Nanobody recognition of a PH domain-like protein from Neocallimastigaceae: a stepwise design review

The residue to know first at this site is an aspartate in a target loop, where it offers a negative charge and hydrogen-bonding groups right beside a broad patch of aromatic side chains. A binder here has to satisfy that polar point while also covering the rings around it. The target is a PH domain-like protein from Neocallimastigaceae, a family of anaerobic gut fungi, and the sequence used may be only one domain of it. The binder is a nanobody, and both chains are numbered sequentially from their first residue, not by an antibody scheme.

Target sequence: MDTAQKHAINLSVLKRYDNSITTIIESSSHVVVYSFEPSLQTWKKKGIEGTMFIFRRTKEPTTGFLVMNRLTPDNLIVYITSNMEIEISGDFVIYKTADDDVNGLWIYEAKDRERVGALLQEYALKI
Starting nanobody sequence: QVQLQESGGGLVQAGGSLRLSCAASGSTISGDAMTWYRQAPGKQREWVATMAFDGDIYYASSVEGRFTLSRDNAKNTVYLQMNSLKPEDTAVYYCNLVRLFKSYWGQGTQVTVSS

This is the structural model for those sequences.
Amino acid sequence: MDTAQKHAINLSVLKRYDNSITTIIESSSHVVVYSFEPSLQTWKKKGIEGTMFIFRRTKEPTTGFLVMNRLTPDNLIVYITSNMEIEISGDFVIYKTADDDVNGLWIYEAKDRERVGALLQEYALKI
Amino acid sequence: QVQLQESGGGLVQAGGSLRLSCAASGSTISGDAMTWYRQAPGKQREWVATMAFDGDIYYASSVEGRFTLSRDNAKNTVYLQMNSLKPEDTAVYYCNLVRLFKSYWGQGTQVTVSS
């Protein structure tokens, strides 16, 4: 299966989750999602890990990312809003959602870490 | 306010072993993520191993089976045990600690593996 066929299949899968998605901007094959529990001051796995896709869609916010969970049917989808706090720290990308939840993405592929983090920061600032 | 100091580097023959230490001061490191990186002259920084926030450990394929990451909470220190060293492992080794939205770097320790 060539790259264009893989891209089209992945896009069709994403559209089943959000039919307004039009474009896959980037992907990373293995991302592990952590959540921060402020009351305990600890991190734990969110139970979501798999392929991450950064996407564009027709609705506002026009960009986001999805982690296609290989552990359960429950995927993670995050829409990138203006002023979203995103920090690149080593092999992690740490972000805060509008409801003040803090999560971390561990990105297995070293070649993806800077590129993914920088794209997410760019979209958060330019919206 | 966390300061990191690497130690344990040096000169070793191929096939030998070294244990690197990353000692933290200023606060305890429980619940933080810690990663070892290395950089050889003229090359980009290379990921070596990560102890994630929950204690799960991941290794780069180039070192898996040869390097072992561990932590001693009483000494506020993380260790990288390096066995079966190769000349390709020659680099300055840096530790990096991630705490919430901040990261901290040590100054590095030189490892030289002679053939």

Every structure and every effect on binding described here is computed, the effects coming from a structure prediction model's scoring of the interface; nothing was measured.

The aspartate is the target's D91. In the starting model, binder T35 (CDR1) and T50 (CDR2) hydrogen-bond to it, and the side chain of framework Y37 bonds to its backbone. Around it, binder A33, T50 and F53 pack on target F92, while A52, F53 and D54 lie against target Y34. Binder D54 and D56 form salt bridges with target K45. Binder Y58 packs on target W106, and framework W47 covers W106 and R113. From CDR3, binder V98 meets target S89, L100 meets F36, and F101 sits among target E85, E87, I94, Y95 and V102. This design is the first current lead.

Step 1. The substitutions are A52M/Y58F, both in CDR2. In the current lead, A52 packs on target Y34 and Y58 packs on target W106. Together they are predicted to strongly destabilize the complex, so the starting design stays the current lead. The model no longer places the binder with confidence, which leaves no new contacts to interpret. Methionine is much larger than alanine, and that added bulk is a plausible cause, although the pair does not separate it from the loss of the tyrosine hydroxyl.

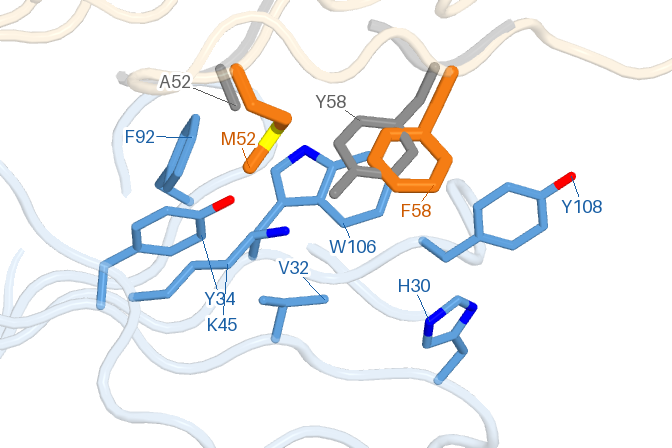
Binder Y58F and A52M in close-up, with the old side chains in gray, the new ones in orange and target residues including Y34, F92 and W106 in blue. Dashes in these pictures mark polar contacts in a single prediction; the text follows the consensus of the predictions, so the two can differ.

Step 2. Four substitutions arrive together: D32L/Y58F/R99Q/F101W. D32 in CDR1 and R99 in CDR3 have no steady target contact; Y58 packs on target W106, and F101 fills the region around target E85, E87, I94, Y95 and V102. The combination is predicted to stabilize the complex and becomes the current lead. F58 keeps its packing on W106, while W101 keeps all of the phenylalanine's contacts and adds target K96. L32 and Q99 still touch nothing steadily. Elsewhere, T50 trades target F92 for W106. Tryptophan's broader aromatic surface is a likely contributor, but the four changes cannot be credited separately.

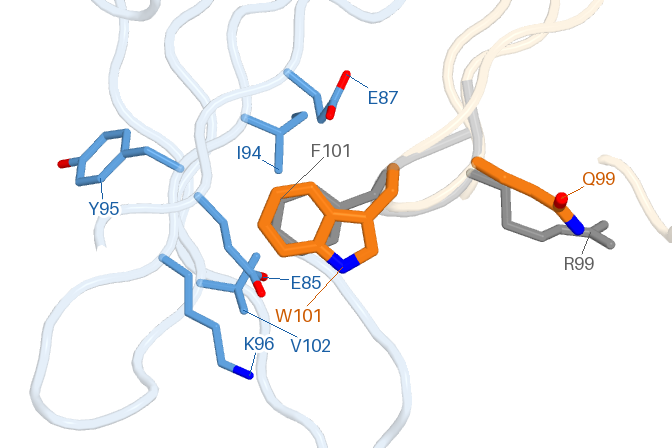
Close-up of binder F101W and R99Q, with target E85, E87, I94, Y95, K96 and V102.

Step 3. S30R/L100K places two positive charges on the binder. S30, in CDR1, has no steady target contact, whereas L100, in CDR3, packs on target F36 and W43 in the current lead. The pair is predicted to destabilize the complex, and the current lead is unchanged. R30 finds no steady partner. K100 stays on F36 but exchanges W43 for target V102, and the backbone hydrogen bond from binder K102 to target S89 disappears. Those losses may explain part of the result, without showing which substitution matters more.

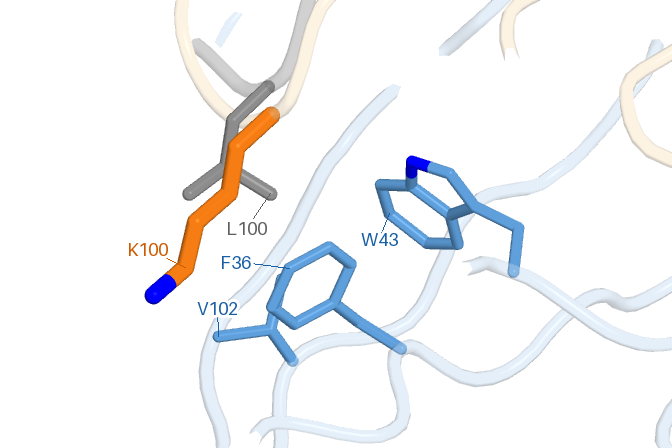
Close-up of binder L100K beside target F36, W43 and V102.

Step 4. Here the substitutions are A52M/L100K. A52 makes only light contact with target Y34 and F92, and L100 packs on target F36 and W43. Compared with the current lead, which is kept, the double variant is predicted to destabilize the complex. M52 packs on Y34, F92 and also W106, and binder S103 gains a hydrogen bond to target S89. Against that, K100 retains only F36, T50 loses its packing on W106, and D54 loses its packing on Y34. The larger side chain at 52 probably gains its own contacts at its neighbors' expense.

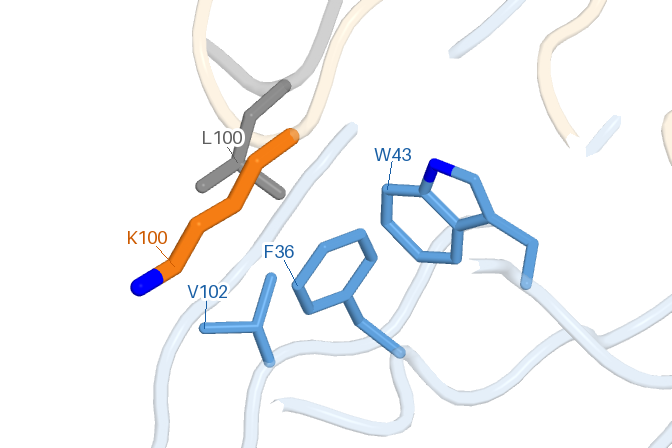
Close-up of binder L100K from the A52M/L100K variant, with target F36, W43 and V102.

Step 5. T28I/S30R changes two CDR1 residues, neither of which has a steady contact with the target. The complex is predicted to be destabilized by the pair, so the current lead carries on as before. I28 and R30 also remain without steady target contacts, and no other contact changes. The interface therefore offers no direct explanation for the loss.

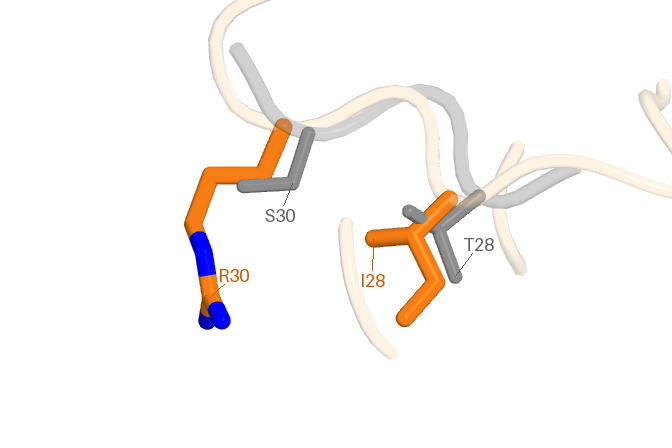
Close-up of binder T28I and S30R, where no target residue is close enough to be drawn.

Step 6. The next pair is S30R/A52M. S30 has no steady target contact, and A52 only grazes target Y34 and F92. Relative to the current lead, which remains in place, this variant is predicted to strongly destabilize the complex. M52 packs on Y34, F92 and W106, and F58 gains target Y108, while R30 stays without a partner. In exchange, T35 loses its packing on D91, D54 its packing on Y34, and L100 its packing on W43. As an inference, bulk at position 52 again disturbs surrounding contacts, though R30 may share the blame.

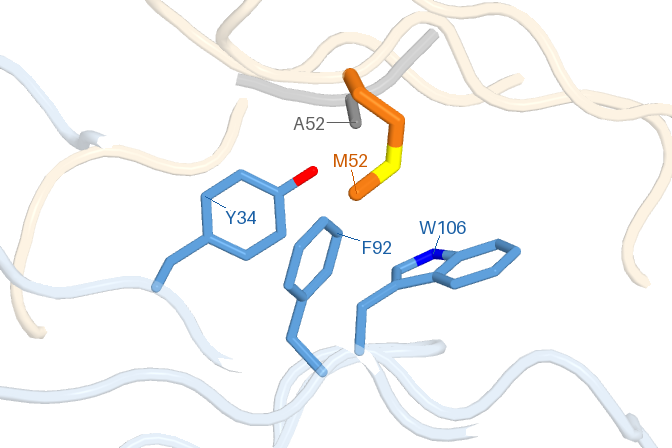
Close-up of binder A52M with target Y34, F92 and W106.

Step 7. F53M/L100Y alters CDR2 and CDR3 at once. F53 sits against three target rings, Y34, W43 and F92, and L100 packs on F36 and W43. A strong destabilization of the complex is predicted, and the current lead stands. With no reliable placement of the variant, the contacts of M53 and Y100 cannot be judged. Replacing an aromatic ring with a flexible methionine among aromatic partners is one likely cost, but Y100 could be equally responsible.

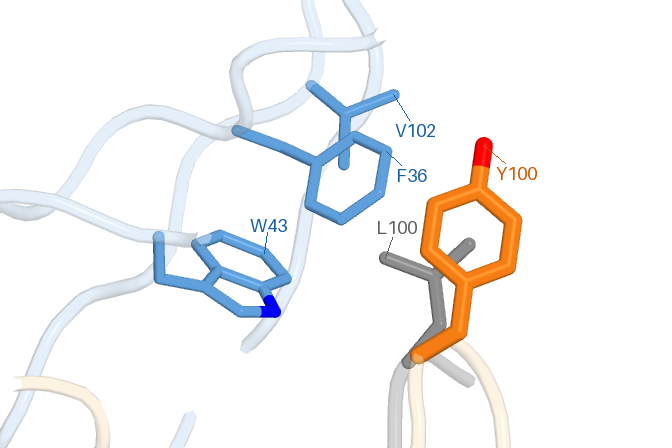
Close-up of binder L100Y near target F36, W43 and V102.

Step 8. The substitutions are T35S/L100E. T35 both hydrogen-bonds to target D91 and packs on it; L100 covers target F36 and W43. The pair is predicted to strongly destabilize the complex, leaving the current lead as it was. The model is unsure where the variant sits, so neither new residue has a readable contact. Serine keeps a hydroxyl, whereas glutamate puts a negative charge where leucine met two aromatic rings, which makes L100E the likelier problem, though not a proven one.

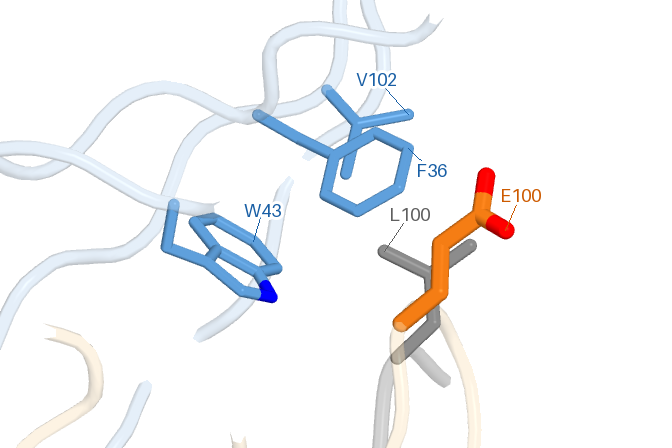
Close-up of binder L100E with target F36, W43 and V102.

Step 9. G31A/D54V combines a small CDR1 change with the removal of a charge in CDR2. G31 lightly touches target W43; D54 packs on target Y34 and K45 and forms a salt bridge with K45. This variant is predicted to stabilize the complex and replaces the current lead. A31 keeps the same light contact. V54 gives up the salt bridge but packs on Y34, W43, K44 and K45, and D56 gains a hydrogen bond to Y34. A nonpolar valine probably suits the aromatic neighbors, while D56 remains available to K45; the share due to G31A is unknown.

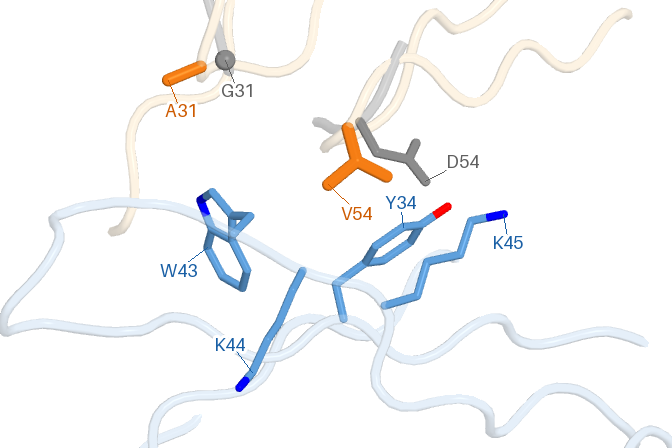
Close-up of binder D54V and G31A with target Y34, W43, K44 and K45.

Step 10. With F58Y/K102D, a hydroxyl returns to position 58 and a positive charge becomes negative in CDR3. F58 packs on target W106, and the backbone of K102 hydrogen-bonds to target S89. The outcome is a predicted strong destabilization of the complex, and the current lead is retained. Y58 still packs on W106, but D102 only brushes S89 without the hydrogen bond. T35 loses packing on D91, T50 on W106, and F53 on Y34. Because Y58 holds its contact, the charge reversal near the target's acidic E87 is the more plausible culprit.

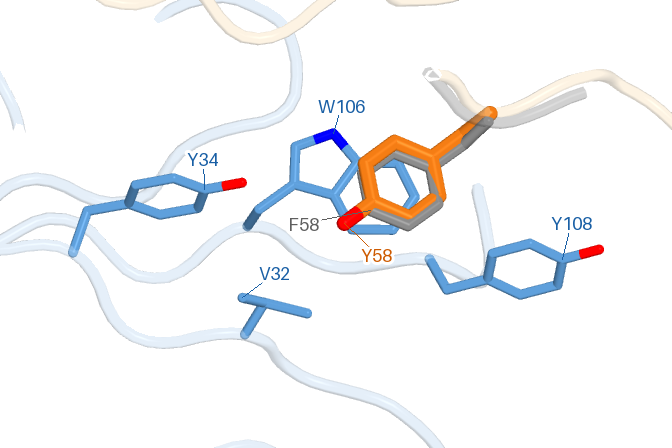
Close-up of binder F58Y with target V32, Y34, W106 and Y108.

Step 11. V54D/L100G restores the original acid at 54 and strips the side chain from 100. V54 packs on target Y34, W43, K44 and K45; L100 packs on target F36 and W43. This double change is predicted to strongly destabilize the complex, so the current lead continues. D54 recovers the salt bridge with K45 and hydrogen-bonds to Y34, but loses W43 and K44, and D56 loses its own bond to Y34. G100 makes a backbone hydrogen bond to S89 in place of packing. Glycine has no side chain to cover F36 and W43, a likely part of the loss.

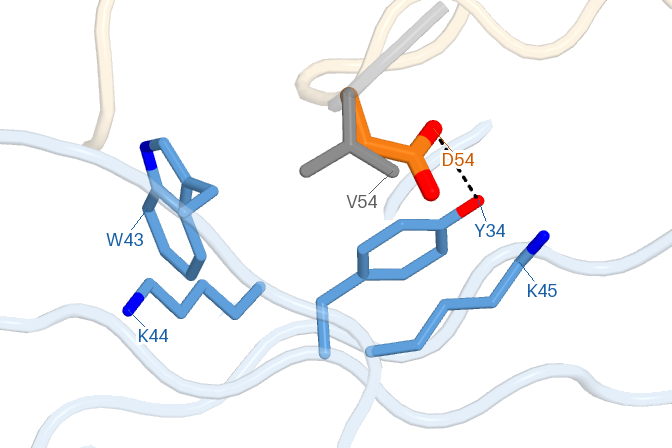
Close-up of binder V54D with target Y34, W43, K44 and K45.

Step 12. The pair T50K/W101H touches both ends of the interface. T50 hydrogen-bonds to target D91 and packs on W106, while W101 spans target E85, E87, I94, Y95, K96 and V102. Strong destabilization of the complex is what the model predicts, and the current lead holds. The variant has no trustworthy placement, so any attraction between K50 and D91 remains unseen. Histidine is smaller and more polar than tryptophan and probably covers this region less well, but the effect of T50K cannot be separated out.

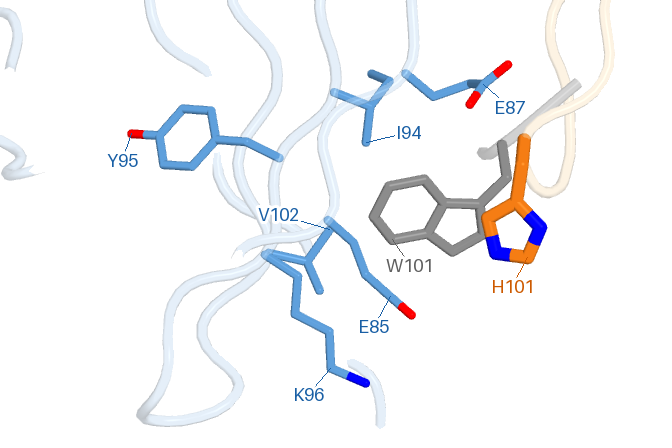
Close-up of binder W101H, the variant laid onto the earlier design's pose, with target E85, E87, I94, Y95, K96 and V102.

Step 13. V98W/L100F enlarges two CDR3 side chains. V98 packs on target S89 and F92, and L100 on target F36 and W43. The complex is predicted to be strongly destabilized, and the current lead does not change. The model finds no dependable arrangement for either new ring. Too much added volume between residues that already fit is the simplest inference, with no way to assign it to one position.

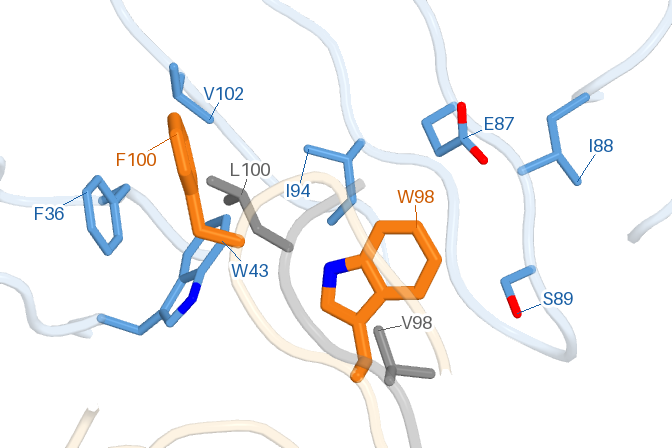
Close-up of binder V98W and L100F with target residues including F36, W43, S89 and V102.

Step 14. T50N/L100I is a milder pair on paper. T50 hydrogen-bonds to target D91 and packs on W106; L100 packs on target F36 and W43. Even so, it is predicted to strongly destabilize the complex, and the current lead is kept. N50 preserves both T50 contacts and adds a hydrogen bond to W106, I100 keeps F36 and W43, and the backbone of binder Y59 gains a hydrogen bond to target Y108. Nothing in these contacts accounts for the drop.

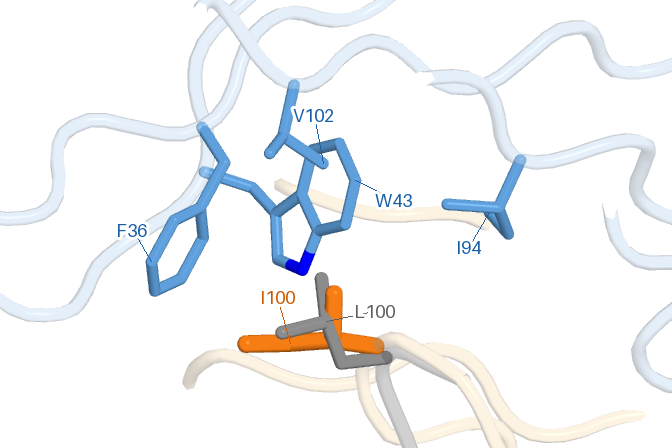
Close-up of binder L100I with target F36, W43, I94 and V102.

Step 15. A52L/V54E changes two nearby CDR2 positions. A52 packs on target Y34 and F92, and V54 on target Y34, W43, K44 and K45. The variant is predicted to strongly destabilize the complex, which leaves the current lead in force. L52 adds W106 to its contacts and F58 gains Y108, but E54 only skims W43, K44 and K45. T35 loses packing on D91, and D56 loses its hydrogen bond to Y34. Exchanging nonpolar valine for a charged side chain beside aromatic rings is a likely cost, alongside the extra bulk at 52.

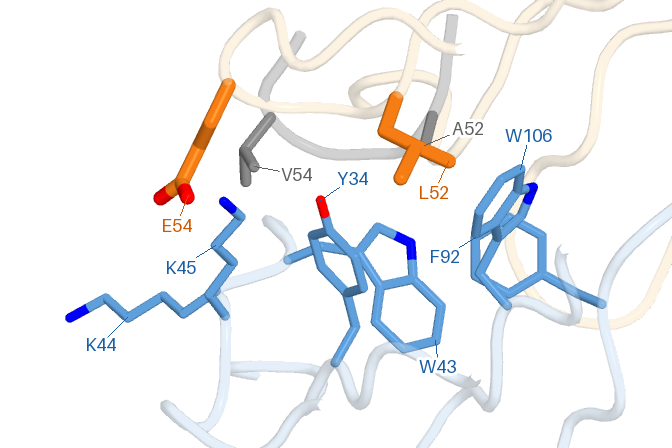
Close-up of binder V54E and A52L with target residues including Y34, W43, K45 and F92.

Step 16. I29P/L100K joins a CDR1 proline to a CDR3 lysine. I29 has no steady target contact, and L100 packs on target F36 and W43. The pair is predicted to stabilize the complex and becomes the current lead. K100 keeps both aromatic contacts and adds V102. P29 touches nothing steadily, but its neighbor S30 now packs on F36 and makes a backbone hydrogen bond to W43, and L32 packs on Y34. T50 gives up W106, and F53 gives up Y34 and W43. Lysine's long nonpolar stretch can cover rings despite its charge, yet the contribution of each substitution remains open.

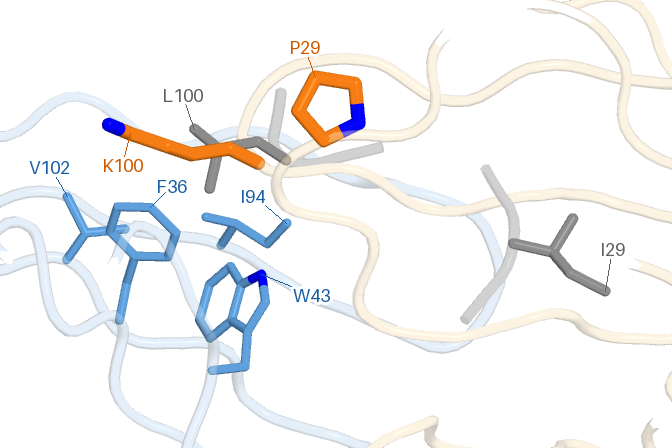
Close-up of binder L100K and I29P with target F36, W43, I94 and V102.

Step 17. The substitutions are D56Y/K100Y. D56 hydrogen-bonds to target Y34, packs on it, and forms a salt bridge with K45; K100 packs on target F36, W43 and V102. Together they are predicted to strongly destabilize the complex, and the current lead is not replaced. No confident placement emerges for the variant. Tyrosine cannot supply the negative charge that D56 offers K45, a probable loss, though K100Y may contribute as much.

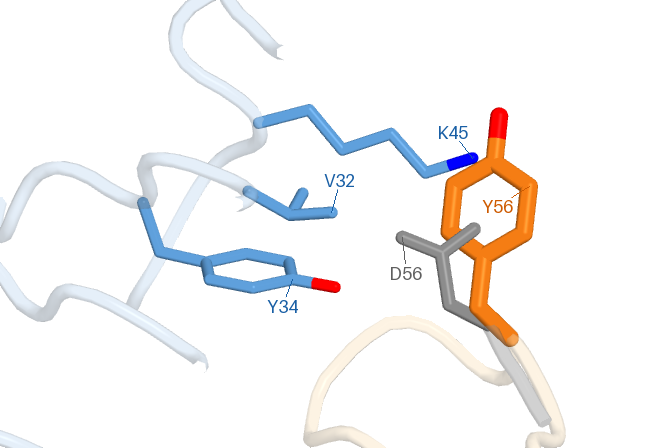
Close-up of binder D56Y, the variant laid onto the earlier design's pose, with target V32, Y34 and K45.

The best design overall is the current lead set at step 16. Relative to the start it carries I29P/G31A/D32L/D54V/Y58F/R99Q/L100K/F101W, and the full set is predicted to strongly stabilize the complex.

Final nanobody sequence: QVQLQESGGGLVQAGGSLRLSCAASGSTPSALAMTWYRQAPGKQREWVATMAFVGDIFYASSVEGRFTLSRDNAKNTVYLQMNSLKPEDTAVYYCNLVQKWKSYWGQGTQVTVSS

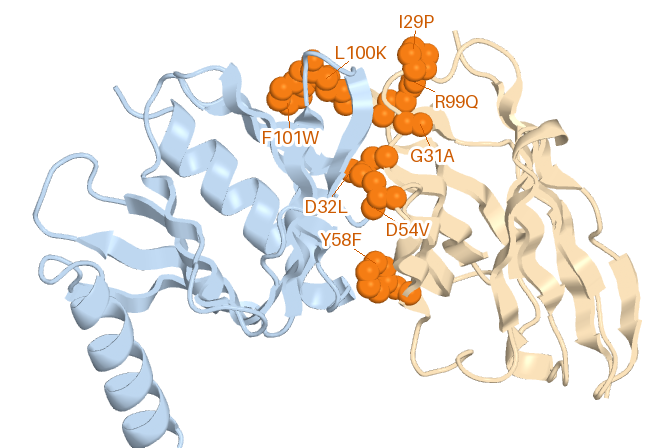
The whole final complex, with the target in pale blue, the binder in pale orange and the side chains that differ from the start as orange spheres.

What this target wants from a binder, as far as the predictions show, is a polar grip on D91 set within a well-fitted nonpolar surface. Binder T35 and T50 supply hydrogen bonds to D91, and the predictions favor leaving both as threonine: T35S, T50K and T50N all appear in losing pairs, though never alone. Framework Y37 and W47 also support this end and were not varied.

At 101, a large aromatic residue is favored, with tryptophan carried in the final design and histidine part of a failed pair. Position 58 accepts phenylalanine against W106. Position 53 favors keeping its aromatic ring, on the evidence of one paired change. Position 52 favors small alanine, since methionine and leucine lose in every pairing even when they gain contacts. Position 98 holds a modest valine, and the single test of tryptophan there fails alongside another change.

Charge needs careful placement. The predictions favor an acid at 56 for K45 but nonpolar valine at 54, where aspartate and glutamate both return in losing pairs. Position 100 depends on context: lysine loses beside S30R or A52M in the earlier lead, then succeeds with I29P once V54 is present. Tyrosine, glutamate, glycine, phenylalanine and isoleucine there all belong to losing pairs. Arginine at 30 is best avoided, as every variant carrying it loses, and K102D looks risky. Since most of these lessons come from paired substitutions, testing them singly would be the most useful check.